Mutations in a minibinder designed against a VOC family protein

The target was a VOC family protein from Gammaproteobacteria.

Target sequence: MSGSVDIGFNGNCEEAFEFYSANLGGMVGRIFREGASENGRVVHGDIVIHGLTITGGDVSKGDYKLPQGVNLLLAGLDDHTVRTYFEVLSKDGVSVMHPQKTFFSTCYAMVIDKFGVPWKLNSGS

Starting binder sequence: SSEEELEDEREQYRQMREQLRRNLNKAQRQAEEAEAGGEGDPDNPEAPAPRARNEELAAIVLQQTLQEFEEQFQIALRKEEEEERREHH

Backbone model:
Amino acid sequence: MSGSVDIGFNGNCEEAFEFYSANLGGMVGRIFREGASENGRVVHGDIVIHGLTITGGDVSKGDYKLPQGVNLLLAGLDDHTVRTYFEVLSKDGVSVMHPQKTFFSTCYAMVIDKFGVPWKLNSGS
Amino acid sequence: SSEEELEDEREQYRQMREQLRRNLNKAQRQAEEAEAGGEGDPDNPEAPAPRARNEELAAIVLQQTLQEFEEQFQIALRKEEEEERREHH
């Protein structure tokens, strides 16, 4: 039994999952495509990143909306990993809060990646 | 002393809040500049540029974060003040 966060992508779901696999230690599960074409849009895919399960797919053209009101949290990281993940996620993305000490964390960061996904990175619980 | 430690925490929080507010103002300006001057897809000019959308999302996240951190910090301060009153009777 498990839960996940389901995210709609703007035509770039597979690229995003490959990026998370190469850079954040993600493990891609299944990728299902529309139609018979190997180049069809992704209807459903899943990835696990440090125990966080993300499902998703490419939304229909013109229906894409940014994921608002949510953030994907990677907690329990060490400070080095927070800084490393922030660096790769912020490339071509938007830095919201670069890694720094807060009143509740030794190293905390917030970033929106180039796929429009908003992240929180925490070196503690 | 614990009064000195509490004041240091308040000052560190004020500095963090001010940095986040500067980041918010920057994200808002960059979203406005991308909307006004930049074009996203020339085949679909109604769609905002991908970076403009992400800057708008960053501003939304920053506004929410500022509110959440202020509420959490005020709760932490009230707990510290209540504990200090109990110690002094």
């Amino acid at each position: 039994m498990s839960g996940s966060v389901d995210i709609g992508f703007n035509g770039n779901c597979e690229e995003a999952f490959e990026f998370y696999s190469a850079n954040l230690g993600g493990m891609v599960g299944r990728i299902f495509r529309e139609g018979a074409s190997e180049n069809g849009r992704v209807v459903h895919g899943d990835i696990v990143i440090h125990g966080l399960t993300i499902t998703g797919g490419d939304v229909s053209k013109g229906d894409y909306k940014l994921p608002q009101g949510v953030n994907l949290l990677l907690a329990g990281l060490d400070d080095h990993t927070v800084r490393t993940y922030f660096e790769v996620l912020s490339k071509d993305g938007v830095s919201v809060m670069h890694p720094q000490k807060t009143f509740f964390s030794t190293c905390y960061a917030m970033v929106i990646d180039k796929f429009g996904v908003p992240w929180k990175l925490n070196s503690g619980s | 002393s614990s009064e000195e430690e509490l004041e240091d925490e308040r000052e560190q929080y004020r500095q963090m809040r001010e940095q986040l507010r500067r980041n918010l103002n920057k994200a808002q300006r960059q979203a406005e500049e991308a909307e006004a001057g930049g074009e996203g897809d020339p085949d679909n000019p109604e769609a905002p540029a991908p970076r403009a959308r992400n800057e708008e999302l960053a501003a939304i996240v920053l506004q929410q974060t500022l509110q959440e951190f202020e509420e959490q910090f005020q709760i932490a301060l009230r707990k510290e003040e209540e504990e200090e009153r109990r110690e002094h009777h």

No experimental measurements were used, and all structures and binding effects described here are computational predictions.

1. Judged against the starting design, N23L conferred greatly diminished predicted binding. Asn23, in the binder's first helix, had made a hydrogen bond to the backbone of Val96 in a target strand, and the mutant could not be placed reliably on the target. Leucine is similar in size to asparagine but lacks its amide, so the loss of this bond was a plausible cause.

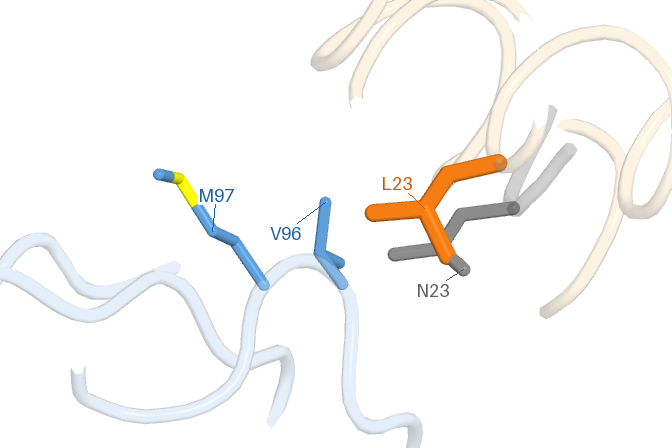
N23L beside target Val96 and Met97, with the old side chain in gray, the new one in orange and target residues in blue. In every panel, a dashed line is a polar contact in that particular model; the text goes by what most predictions agree on, which may be fewer bonds.

2. Together, R51L, E55R, L57F and F73Y severely destabilized the modelled complex, leaving no trustworthy binding arrangement. All lay in the second helix. Arg51 had hydrogen-bonded to the backbone of target Asp92 and Gly93, Glu55 had rested on target Val94, and Phe73 on target Phe103. Leu57 had lain against the target's Leu66, Gln68, Ile112 and Pro118. Lost hydrogen bonds, a reversed charge or added bulk could each have contributed.

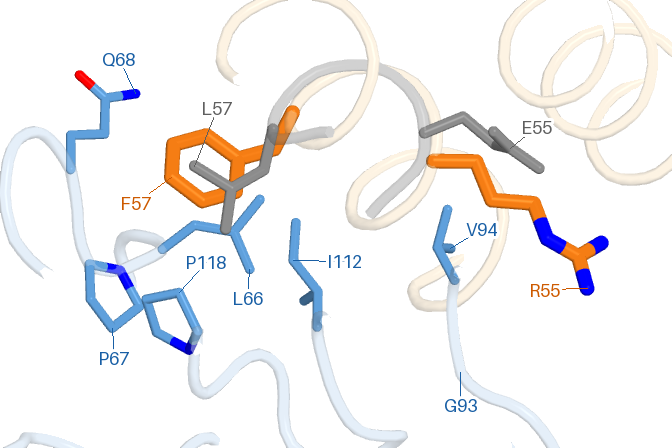
L57F and E55R near target Leu66, Gln68, Val94, Ile112 and Pro118.

3. Against the starting design, A58W with F73E was predicted to lose heavily on binding, and its position on the target became uncertain. Binder Ala58 had set its methyl group against Val94 on a target strand, where an indole may have lacked room. The accompanying mutation put a charge in place of the ring that met target Phe103, so the tryptophan could not be judged separately.

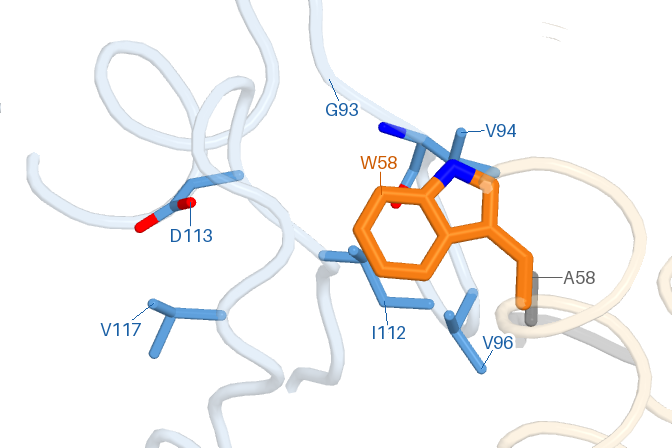
A58W laid onto the earlier design's pose, near target Val94, Val96 and Ile112.

4. When F73E was made alone, binding was again expected to be far poorer, and no dependable complex emerged. Binder Phe73 had contacted Phe103 in a target loop. A carboxylate is costly to remove from water and substitutes poorly for a ring against an aromatic partner, which probably explained the loss. This mutation could have accounted for the preceding result by itself.

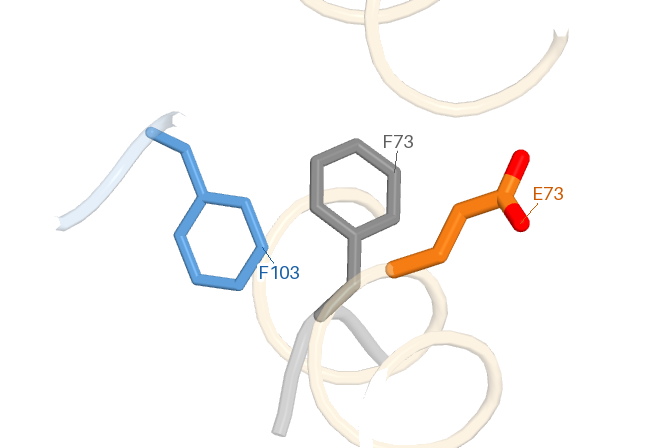
F73E beside target Phe103.

5. Compared with the starting design, Y13M, R51V, R53I and T65V conferred much weaker predicted binding, with no settled placement. Binder Tyr13 had met target Phe103, Arg53 had lain against target Tyr64 and Leu66, and Thr65 against target Met110. The mutant gave up an aromatic ring and Arg51's hydrogen bonds to the target backbone. It also replaced both arginines with β-branched residues, which favor helices less. No single cause could be isolated.

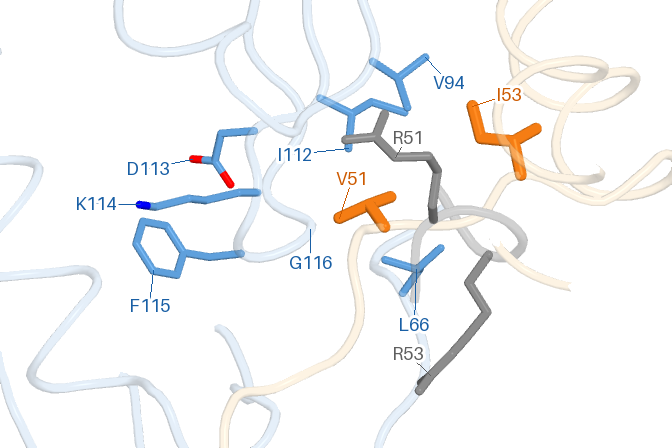
R51V and R53I near target Leu66, Val94, Ile112 and Asp113.

6. Q19D stabilized the modelled complex, and this mutant became the best design so far. Position 19, in the binder's first helix, made no persistent contact with the target as either glutamine or aspartate. The contacts therefore did not explain the gain, although the added negative charge might have acted indirectly. Asp19 was carried into all later mutants.

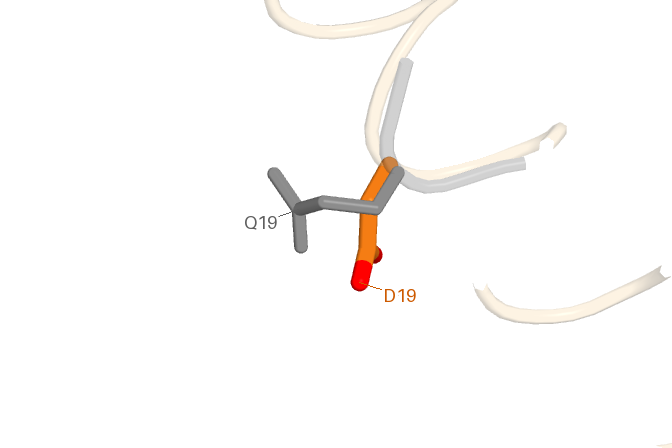
Q19D, with no target residue close enough to be drawn.

7. Against the best design so far, Y13F with L57Q was a likely tie in predicted binding and was not kept. Binder Phe13 met target Phe103 as the tyrosine had, suggesting that the hydroxyl was dispensable. Binder Gln57 still touched target Leu66 and Ile112, lost Pro118, and formed hydrogen bonds to Gln68 and the backbone of Pro67. Polar bonds to this target loop may have compensated for reduced nonpolar contact.

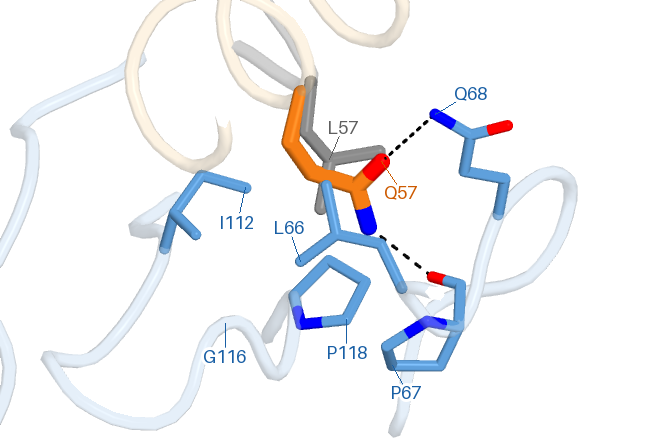
L57Q among target Leu66, Pro67, Gln68, Ile112 and Pro118.

8. With D43Y, L57R, E68N and F73Y, binding was expected to be far poorer, and the binder could not be positioned with confidence. Its loop residue Asp43 had made no regular target contact, and its Glu68 had only grazed target Lys120. The mutant removed that possible charge attraction, brought a charge into Leu57's largely nonpolar site and added a hydroxyl to the ring facing target Phe103. Their contributions could not be separated.

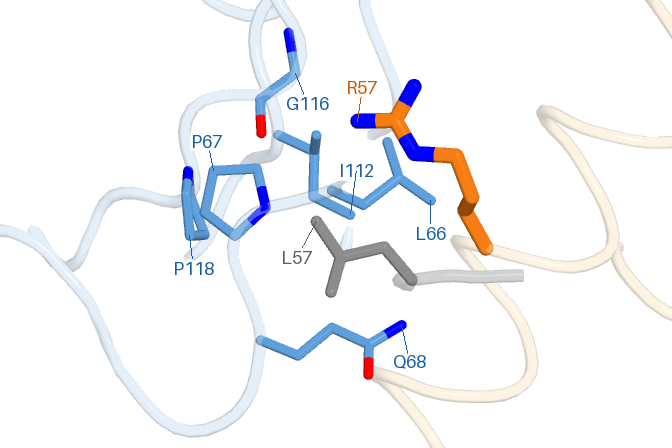
L57R near target Leu66, Pro67, Gln68, Ile112 and Pro118.

9. Judged against the best design so far, D43H, L57I, T65S and F69L conferred sharply diminished predicted binding and gave no credible complex. Apart from position 43, these were contact sites. Binder Phe69 had reached target Met97, Phe104 and Tyr108, and Thr65 had touched target Met110. Shrinking both side chains while moving the branch point at position 57 may have loosened the fit, conservative as each mutation appeared.

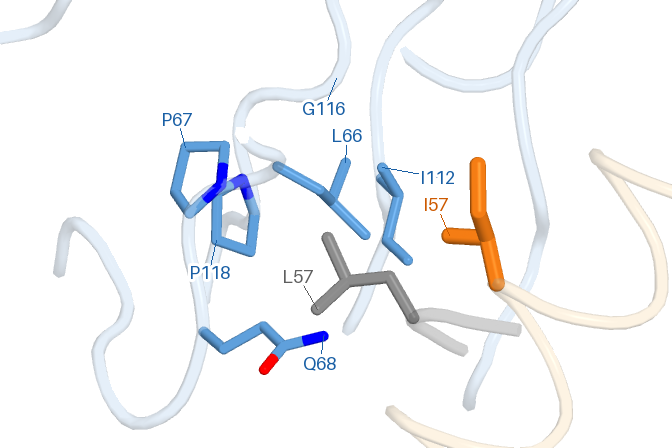
L57I near target Leu66, Gln68, Ile112 and Pro118.

10. L20V with F73H destabilized the modelled complex. Binder Leu20 had rested on target Met97, whereas the shorter valine only brushed Val96 and Met97, and His73 no longer held target Phe103. The binder shifted, so that its Glu9 met target Phe103 and its Gln12 touched Thr102 and hydrogen-bonded to the Phe103 backbone. Meanwhile binder Met16, Arg53 and Asn54 lost target Phe103, Leu66 and Ile112, respectively. The new contacts apparently did not repay the lost packing.

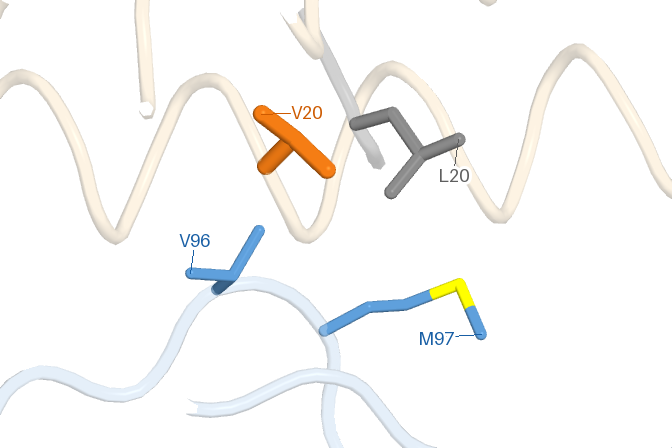
L20V beside target Val96 and Met97.

11. Against the best design so far, L57R alone was predicted to lose by a wide margin, and no reliable binding geometry was found. Binder Leu57 had bridged Leu66 and Gln68 of a target loop and Ile112 and Pro118 of the strands. With the neighboring binder residues as they then stood, a long, charged side chain apparently could not replace that packing.

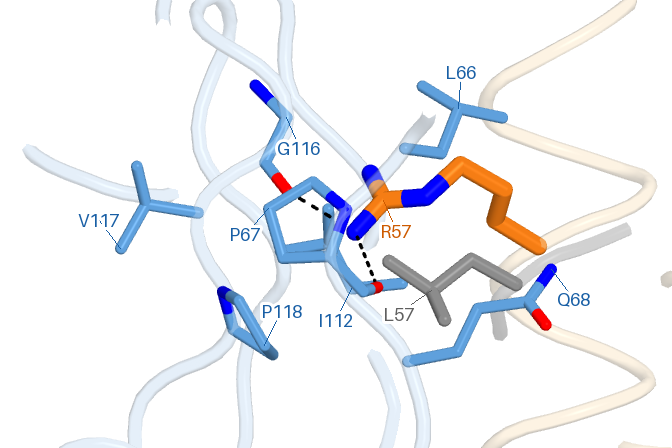
L57R with target Leu66, Pro67, Gln68, Ile112 and Pro118.

12. When E81R was made, binding was expected to be poorer, and the mutation was dropped. Position 81, late in the binder's second helix, had no lasting contact with the target before or after. The charge reversal might have affected the helix or longer-range electrostatics, but the contacts offered no explanation.

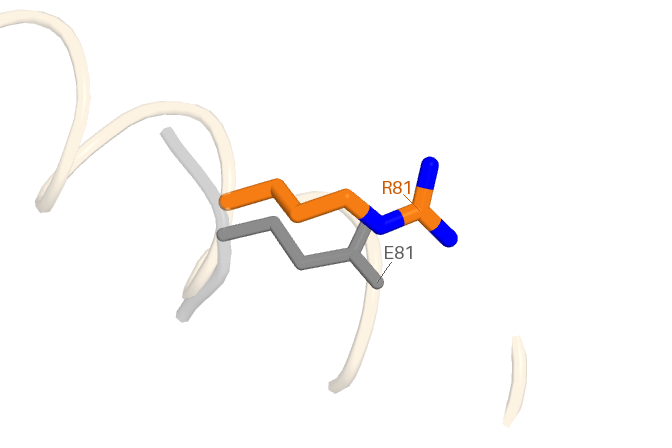
E81R, with no target residue within drawing distance.

13. Relative to the best design so far, V61W conferred diminished predicted binding. Binder Val61 had only skimmed target Asn71, Val96 and Met110. Tryptophan lay firmly against them and extended to Ile112, Pro118, Trp119 and Lys120. However, binder Asn54 lost target Ile112, and Leu57 lost both Ile112 and Pro118. The indole seemed to suit this broad strand surface, but at the expense of its existing neighbors on the helix.

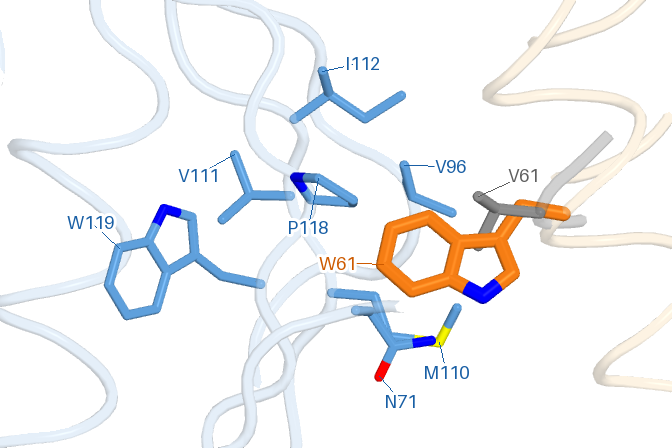
V61W against target Asn71, Val96, Met110, Ile112, Pro118 and Trp119.

14. N54D with L62E strongly destabilized the modelled complex, leaving the binder's placement unresolved. Binder Asn54 had touched target Ile112, and Leu62 had covered target Val96. Both mutations put carboxylates against nonpolar strand residues, and Asp54 may also have been repelled by the nearby target Asp113. Either mutation could have been responsible.

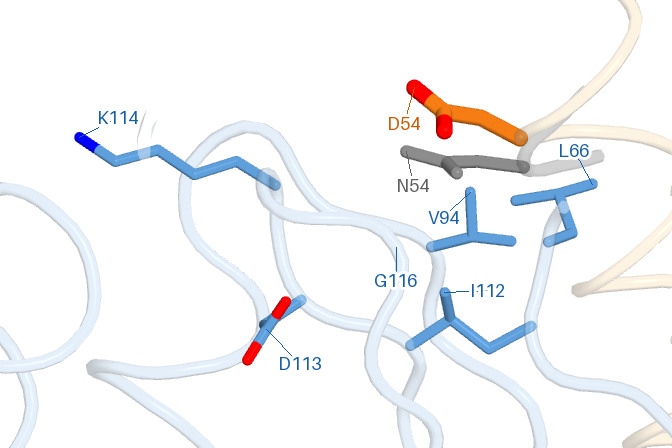
N54D laid onto the earlier design's pose, near target Val94, Ile112 and Asp113.

15. Against the best design so far, Q72M with A76K was predicted to win on binding, and both mutations were carried forward. Binder Gln72 had touched target Phe103, while methionine reached Phe104 as well. Binder Ala76 had made no consistent contact, but lysine extended to target Phe103, presumably through its methylene groups. Long, flexible side chains appeared to suit this aromatic loop, although neither mutation was tested alone.

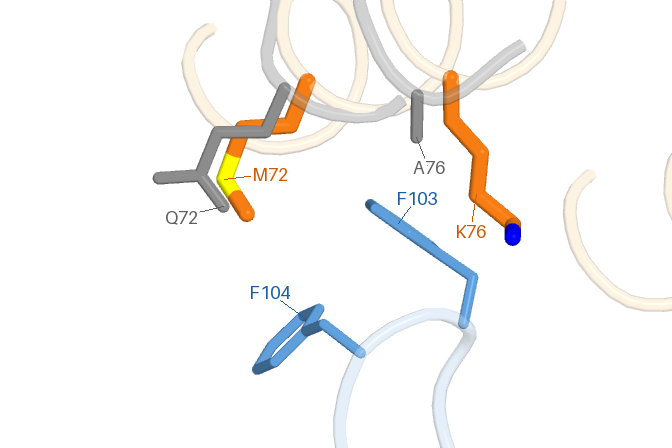
Q72M and A76K beside target Phe103 and Phe104.

16. With Q12L, N54L, L57R and V61W together, binding was expected to be better, and this mutant became the best design so far. Binder Leu12 contacted target Lys101 and Thr102, where glutamine had had no stable partner. Position 54 moved from target Ile112 to Leu66. Binder Arg57 retained only Ile112 from leucine's packing but hydrogen-bonded to the backbone of target Pro67, and Trp61 again spread across the strands. Binder Arg53 lost target Leu66, and Phe69 lost target Tyr108. L57R and V61W had each lowered predicted binding alone, so their setting evidently mattered. Tryptophan may have taken over Pro118, and Leu54 may have taken over Leu66, freeing arginine to reach the loop backbone. The gain could be credited only to the combination.

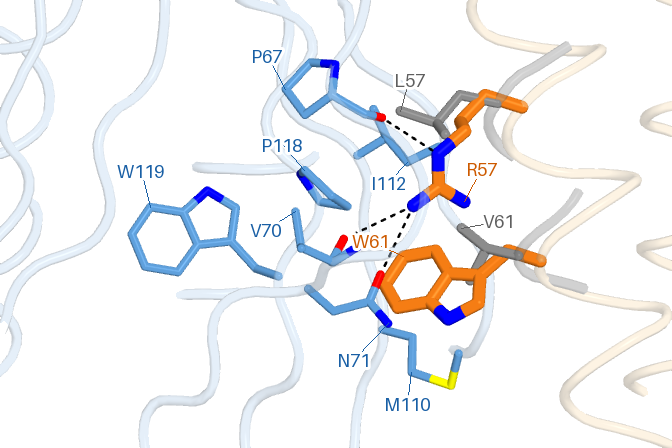
L57R and V61W near target Pro67, Asn71, Met110, Ile112, Pro118 and Trp119.

17. Judged against the best design so far, E55L conferred essentially no change in predicted binding and was not adopted. Binder Glu55 and its leucine replacement both rested on target Val94. The contact probably relied on the hydrocarbon portion of the side chain, which either residue could supply.

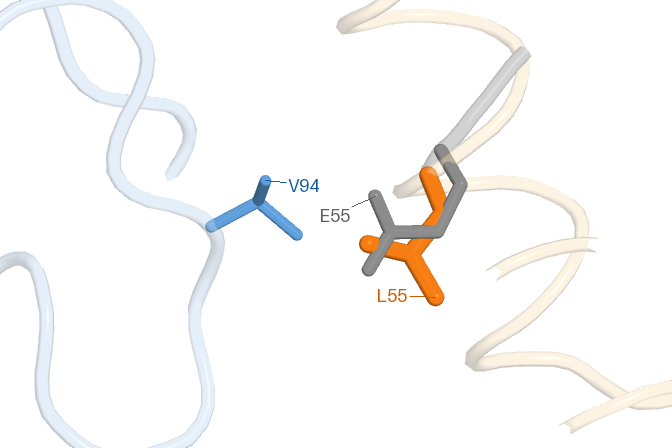
E55L beside target Val94.

18. P50A left the modelled complex about as stable as before and was not retained. Position 50, in the binder's loop, did not steadily engage the target as either proline or alanine. The rigidity of proline appeared to matter little there.

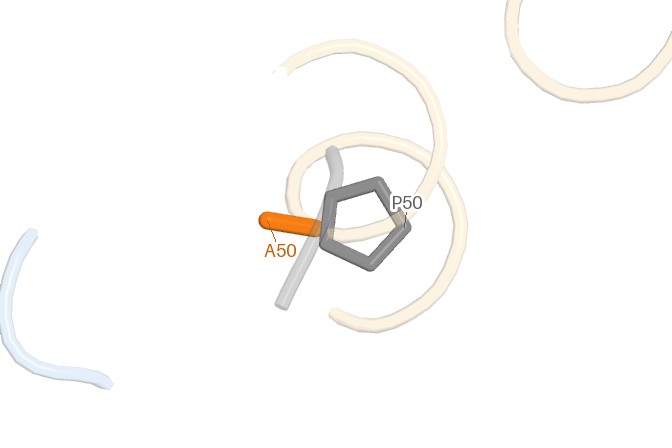
P50A, with no target residue near enough to be shown.

The best design overall was mutant 16, which carried Q12L, Q19D, N54L, L57R, V61W, Q72M and A76K. It was predicted to bind far better than the starting design, and its interface was modelled with confidence.

Final binder sequence: SSEEELEDERELYRQMREDLRRNLNKAQRQAEEAEAGGEGDPDNPEAPAPRARLEERAAIWLQQTLQEFEEMFQIKLRKEEEEERREHH

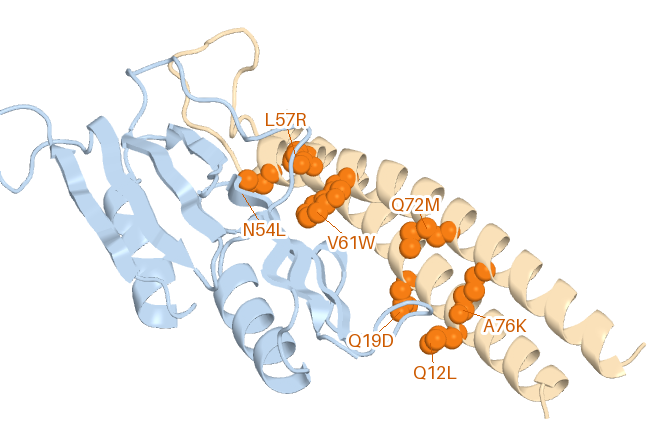
The whole final complex, with the target in pale blue, the binder in pale orange and side chains that differ from the start as orange spheres.

The predictions favored a binder that surrounded the target's Phe103 loop with aromatic rings and long hydrocarbon segments. Binder Tyr13, Met16, Phe69, Met72, Phe73 and Lys76 all met Phe103, with Phe69 and Met72 also reaching Phe104, and Leu12 lying against Lys101 and Thr102. Phenylalanine appeared acceptable at position 13, and every mutant that replaced Phe73 was predicted to bind more weakly.

On the target's strands, the predictions favored nonpolar contact together with binder Asn23's hydrogen bond to the Val96 backbone. Binder Leu20 covered target Met97, Leu62 covered Val96, and Thr65 met Met110. Target Val94 was met by the small Ala58 and by either glutamate or leucine at position 55. The large Trp61 and the hydrogen-bonding Arg57 were favored only in the combination that included Leu54 and Leu12. Asp19 was also favored, for reasons the contacts did not reveal.

The predictions argued against leucine at position 23, glutamate at 73, arginine at 81, and introducing Arg57 or Trp61 alone. Less certainly, because these mutations came in groups, they argued against removing Arg51, shortening the side chains at 20, 65 and 69, and placing carboxylates against the target's nonpolar strand residues.